Substitutions in a minibinder designed against Agathobacter acyl carrier protein

The target was an acyl carrier protein from Agathobacter. The site was a largely helical surface, with adjoining loops, where hydrophobic side chains lay among polar and charged ones. All structures and changes in binding were computed, and none was checked by measurement.

Target sequence: MSTREQLMEILEELRPDIDFENEQALIDDHIMESFDVVALVSSLADEFDITVRPKDLLPKNFNNVDAMVELIERLMEE

Starting binder, 67 residues: NPDEEYLLNVDLSQLDPDKAFLTRILIELIRAYLASGGKTDPKISLFFTNVREYAEEVRKIIEAKNQ

This is the structural model for those sequences.
């Protein structure tokens, strides 16, 4: 399964009410809140065996699925 | 922990949007840590590596505004 496909499974389990494929401002428009991000980061750590650090916690990294995929792939290579 | 307590009480309106976002997330993590009785998931514990430095940074920003 691709990184994007794995991420989408996590997101749909977390917030099935959100149209993640089409949202471009998940953080900036408050569609995802801080507790959603905490749960998401926990799932990413387990699924991809990565460490999301405070410096990675920027709205631009979480505003859309493409940005999240880029973050995940970068952290997997570190 | 005084650094954790400071962040829990910080006025987020005094921070730029990126720092406010990060601080809100750290607050949620601190609250979860306290609710668990001081235990964290091993994969999450690395998140706290820089909490002390981050709290000092936030304190400096707010103190500069307040003189």
């Amino acid at each position: 399964m691709s990184t994007r496909e794995q991420l989408m499974e996590i997101l749909e389990e977390l917030r099935p009410d959100i149209d993640f494929e089409n949202e471009q401002a998940l953080i900036d428009d408050h569609i995802m809140e801080s507790f959603d991000v905490v749960a998401l980061v926990s799932s990413l750590a387990d699924e991809f065996d990565i460490t999301v650090r405070p410096k990675d916690l920027l709205p631009k990294n979480f505003n859309n699925v493409d940005a999240m995929v880029e973050l995940i792939e970068r952290l997997m290579e570190e | 922990n005084p650094d954790e307590e400071y962040l829990l009480n910080v006025d987020l309106s005094q921070l730029d949007p990126d720092k406010a976002f990060l601080t809100r997330i750290l607050i949620e993590l601190i609250r979860a840590y306290l609710a668990s009785g001081g235990k964290t998931d091993p994969k999450i514990s690395l998140f706290f590596t820089n909490v002390r430095e981050y709290a000092e940074e936030v304190r400096k920003i707010i103190e500069a505004k307040n003189q």

Each design was made from, and compared with, the best one so far, called the parent. Substituted positions always belong to the binder.

The effect of F to M at position 47, in helix 3, was predicted to be about neutral, and the parent was kept. Phenylalanine had rested on target V52, R53, P54 and L57. Methionine retained only L57 but reached V41, perhaps an even exchange.

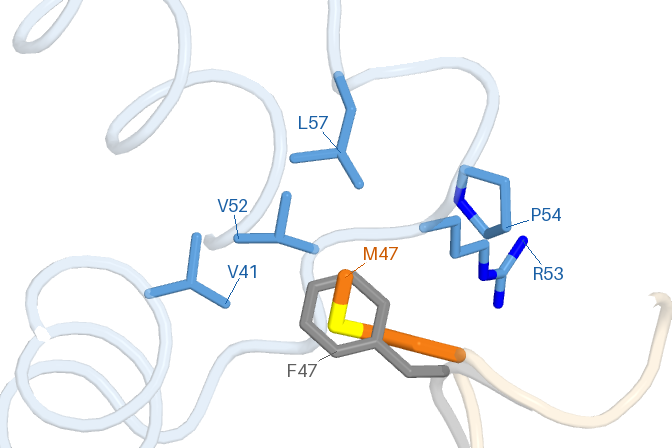
F to M at position 47 near target V41, P54 and L57, with the old side chain gray, the new orange and target residues blue. Here and below, any dashes link polar atoms that lie close in one sampled model; some don't hold up in repeat predictions, and the text doesn't count them.

A design with R to N at position 24, I to H at 25 and K to F at 43 was predicted to be far less able to bind. It could not be placed reliably on the target. In the parent, helix 2 residue I25 lay against target S34, V37 and L57, and loop residue K43 paired with target D49. Polar histidine may have suited the mostly hydrophobic patch poorly, although its effect was not isolated.

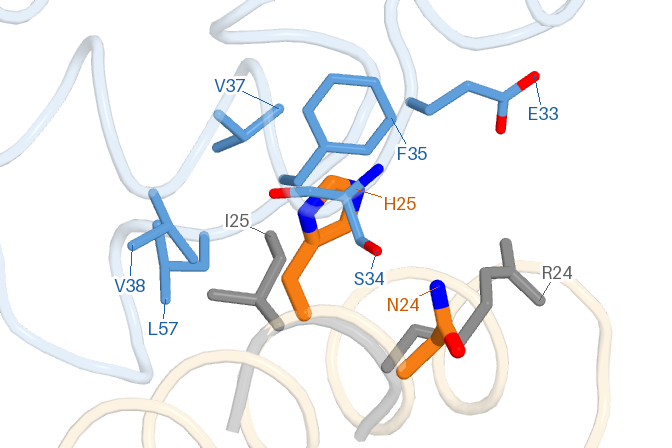
I to H at position 25 and R to N at 24, laid onto the parent's pose near target S34, V37 and L57.

For D to A at position 18, F to Y at 21 and E to A at 28, the computed result was a large loss of binding. No dependable complex emerged. Binder F21, in helix 2, had occupied a hydrophobic pocket formed by target I27, V37, L57, L58, P59 and F62. Burying a hydroxyl there could have been costly, as could removing the hydrogen bond from binder E28 to target S34.

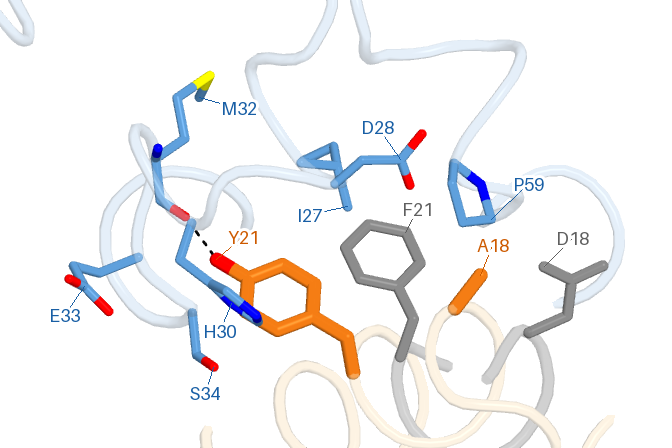
F to Y at position 21 and D to A at 18 near target I27, S34 and P59.

With A to I at position 32 and F to Y at 47, predicted binding improved, and this design became the parent. Tyrosine stayed against target P54 and L57 and added a hydrogen bond to the backbone of V52. Binder I32, in helix 2, only grazed target V38, so the new hydroxyl offered a plausible explanation, but neither substitution was tested alone.

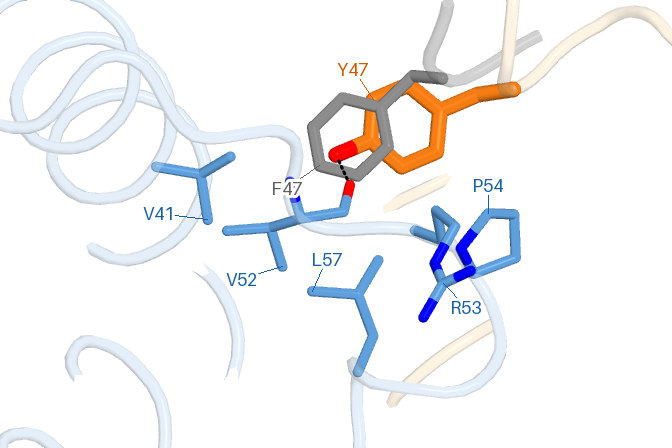
F to Y at position 47 near target V52, P54 and L57.

The modelled effect of L to D at position 22, I to R at 25 and I to V at 32 was strongly unfavorable. The binder's placement became uncertain. Its L22 and I25 had together covered target P54, L57 and V37, nonpolar side chains unlikely to compensate charged groups for their lost water.

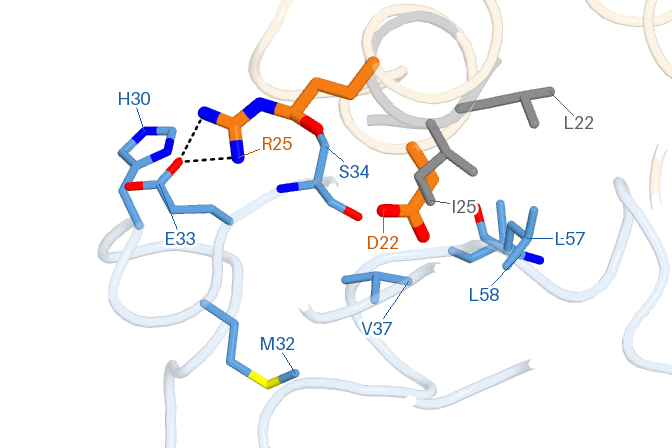
I to R at position 25 and L to D at 22 near target S34, V37 and L57.

The substitution N to S at position 50 was expected to leave the binder about as able to bind, and was not adopted. Asparagine had no persistent target contact and serine only brushed target P54, consistent with a peripheral place on helix 3.

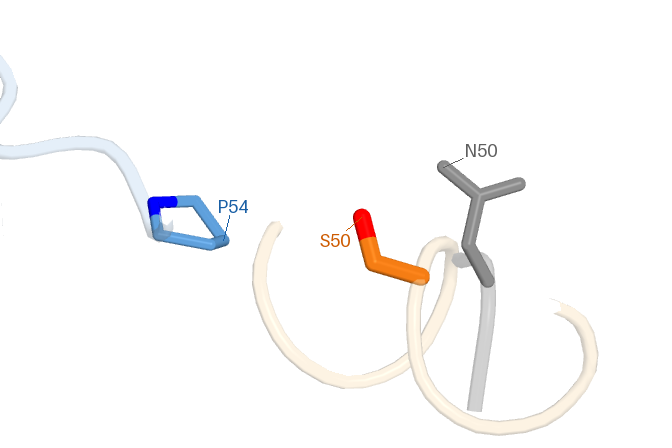
N to S at position 50 near target P54.

For P to E at position 17, L to F at 22 and E to G at 28, the prediction was a loss relative to the parent. Position 17 remained marginal, and phenylalanine kept leucine's contacts with target P54 and L57. Glycine gave up glutamate's packing against target S34, F35 and V38 and may also have loosened helix 2, though the three effects were not separated.

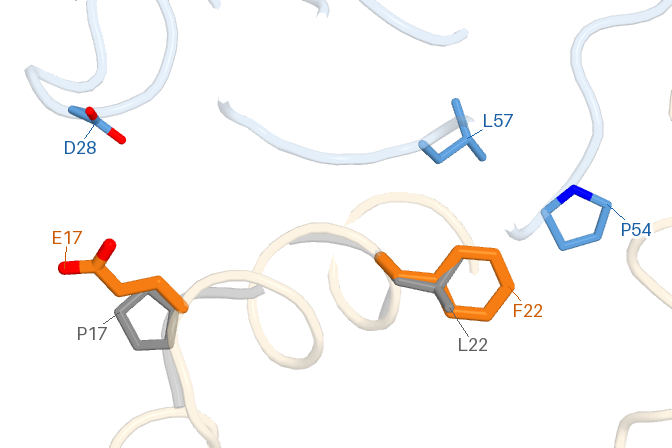
L to F at position 22 and P to E at 17 near target D28, P54 and L57.

With P to Y at position 17, F to K at 21 and L to D at 29, computed binding worsened greatly. No bound arrangement could be trusted. Charges had replaced both the ring in the hydrophobic pocket and the leucine on target V38, and either might have disrupted the interface.

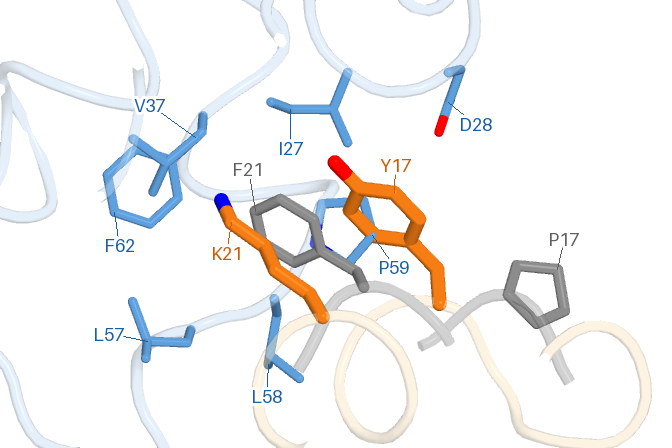
F to K at position 21 and P to Y at 17, laid onto the parent's pose near target I27, P59 and F62.

The effect of K to R at position 43 was predicted to be unfavorable. In this parent, lysine formed a salt bridge with target D46 and a hydrogen bond with S42. Arginine kept only the salt bridge, suggesting that side-chain geometry mattered here beyond charge.

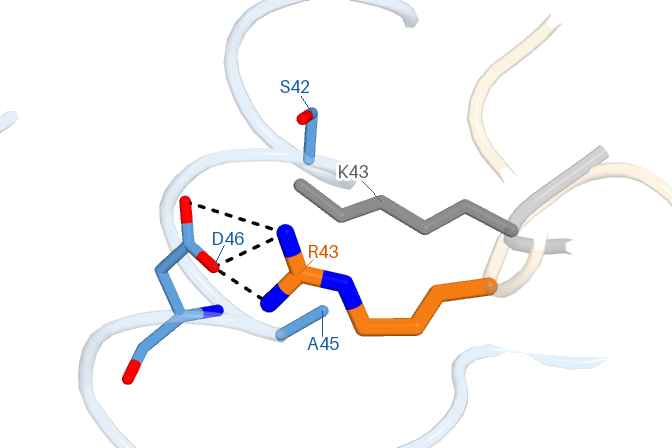
K to R at position 43 near target S42, A45 and D46.

A design with F to H at position 21 and L to Y at 22 was modelled as far less able to bind. Its position on the target was unresolved. Both substitutions brought polar groups to side chains that had shared target L57, probably a poor match for that nonpolar surface.

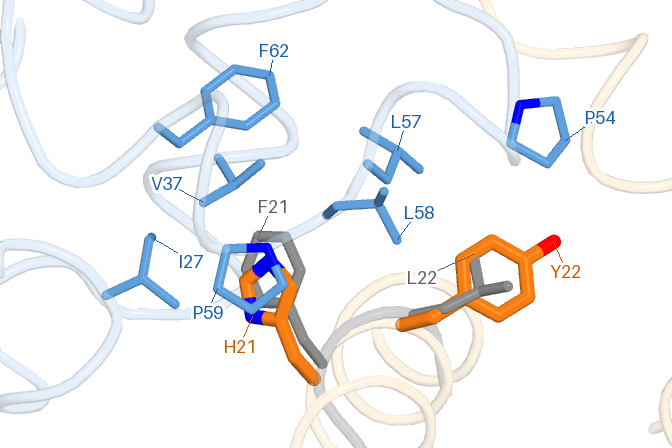
F to H at position 21 and L to Y at 22 near target I27, P54, L57 and F62.

For F to W at position 21, L to V at 22 and Y to V at 47, the computed result was a large loss. Tryptophan stayed in the pocket but no longer met target F62. Binder V22 lost target P54, and binder V47 lost the bond to the target V52 backbone along with most of tyrosine's packing. New hydrogen bonds from binder E28 evidently did not compensate.

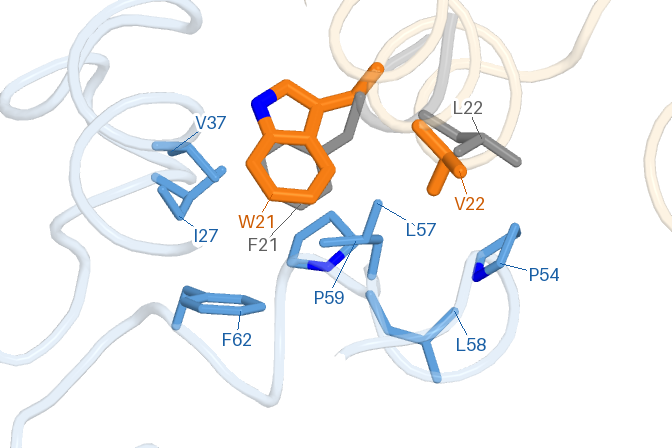
F to W at position 21 and L to V at 22 near target P54, L57 and F62.

With F to Y at position 21 and E to W at 28, predicted binding fell sharply. No credible complex was obtained. This second loss involving Y21 suggested that the pocket disfavored a hydroxyl, although bulky tryptophan beside target S34, F35 and V38 could also have contributed.

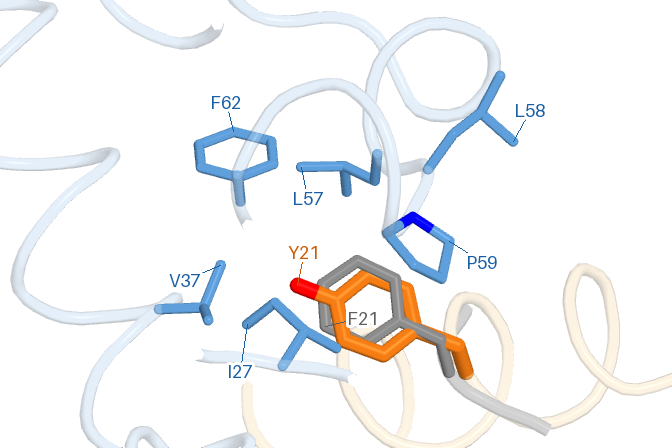
F to Y at position 21 near target I27, V37, L57 and F62.

The computed effect of I to F at position 44 was strongly favorable, and this design became the parent. Isoleucine, in the binder's loop, had made no lasting contact with the target. Phenylalanine reached target V38, V41 and S42, presumably burying more of that helix and extending the hydrophobic interface.

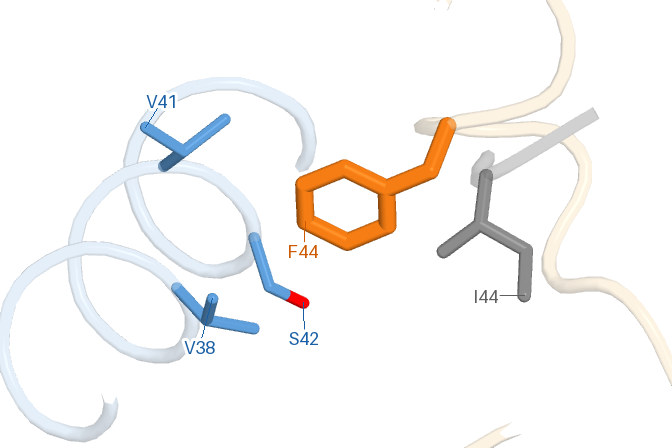
I to F at position 44 near target V38, V41 and S42.

The substitutions F to W at position 21 and L to T at 29 were predicted to leave the binder much less able to bind. Tryptophan met the same pocket residues as phenylalanine, so the contacts revealed no defect there, though crowding was possible. The shorter, more polar threonine largely withdrew from target V38.

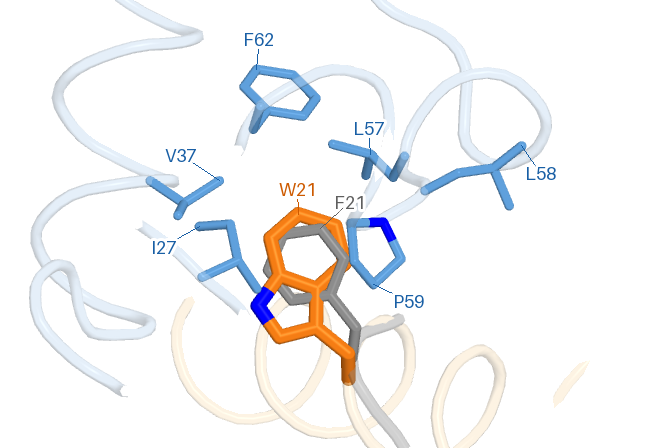
F to W at position 21 near target I27, V37, L57 and F62.

For N to S at position 1 and L to I at 46, the modelled result was near parity, and the parent was retained. Position 1 did not engage the target in either form. Isoleucine, in helix 3, preserved leucine's contact with target R53 and added P54 without evident benefit.

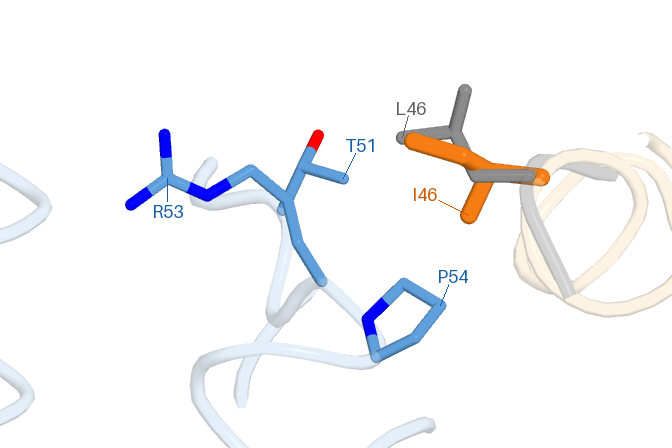
L to I at position 46 near target T51, R53 and P54.

With F to M at position 21, R to K at 24 and K to E at 43, predicted binding held about level, and the parent stayed. Methionine, nonpolar and flexible, reached all of phenylalanine's partners in the pocket. Position 24 exchanged contact with target S34 for a hydrogen bond to H30. Binder E43 lost the salt bridge to target D46 but kept the bond to S42, so the bridge appeared dispensable or was offset by the other changes.

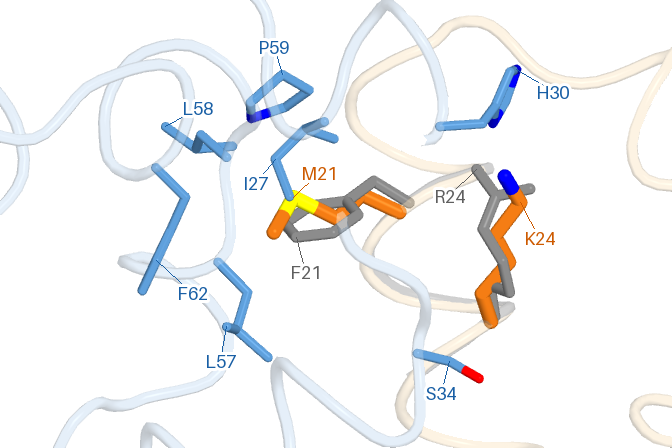
F to M at position 21 and R to K at 24 near target I27, H30, S34 and F62.

The predicted effect of I to V at position 25, E to Q at 28 and Y to H at 54 was favorable, and this design became the parent. Valine kept target V37 and L57 while releasing polar S34. Glutamine preserved glutamate's packing and its hydrogen bond to target S34, and binder position 54 stayed off the interface. Elsewhere, binder N50 gained target P54 and binder Y47 lost target L57. Removing a charge beside target F35 and V38 may have helped, but the contacts did not clearly explain the gain.

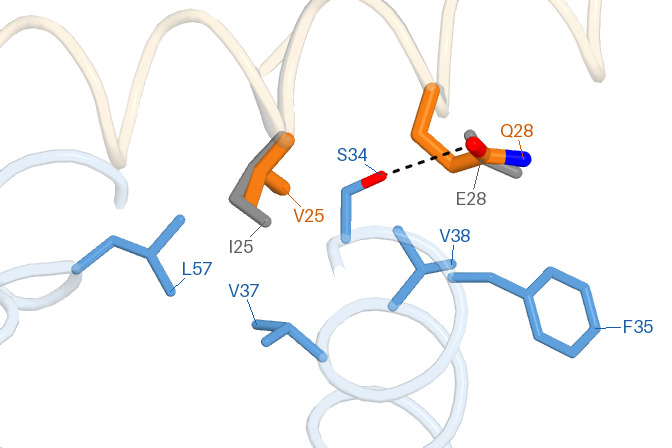
E to Q at position 28 and I to V at 25 near target S34, F35, V37 and V38.

A design with R to E at position 24, F to L at 44 and N to I at 50 was expected to bind about as well, and was not carried forward. Position 24 remained marginal, leucine kept only target V41, and isoleucine stayed on target P54. Binder Q28 and K43 lost their hydrogen bonds, while binder D41 gained one to target S42 and binder L46 reached target T51, possibly offsetting the losses.

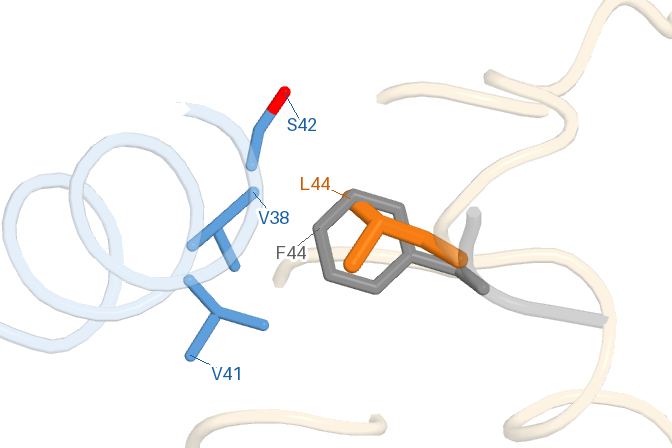
F to L at position 44 near target V38, V41 and S42.

The best design overall carried V25, Q28, I32, F44, Y47 and H54. It was predicted to bind far better than the starting binder, with a confidently modelled interface.

Final binder: NPDEEYLLNVDLSQLDPDKAFLTRVLIQLIRIYLASGGKTDPKFSLYFTNVREHAEEVRKIIEAKNQ

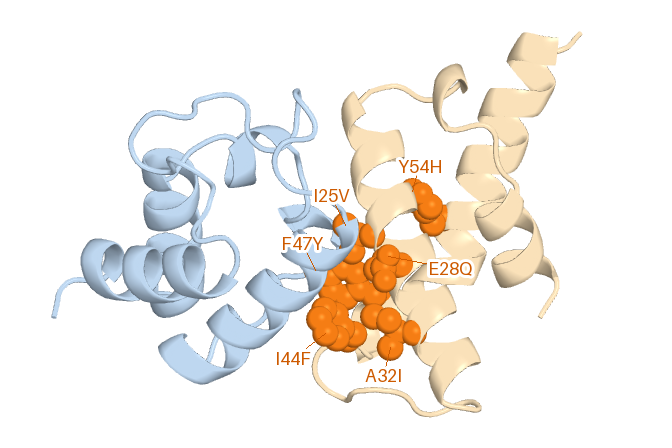
The final complex, with the target pale blue, the binder pale orange and side chains that differ from the start as orange spheres.

The predictions favored a nonpolar face on binder helix 2, with F21 in the pocket around target I27, L57 and F62, supported by L22, V25 and L29. Methionine was tolerated at position 21 in one combination. Nearby, they favored Q28 bonding to target S34, Y47 bonding to the target V52 backbone, and lysine over arginine at position 43. The clearest single gain came from phenylalanine at position 44, against target V38, V41 and S42. They disfavored designs with charged or polar residues at positions 21, 22, 25 or 29, tryptophan at 21, alanine, glycine or tryptophan at 28, or valine at 47, although each of these was seen only alongside other substitutions.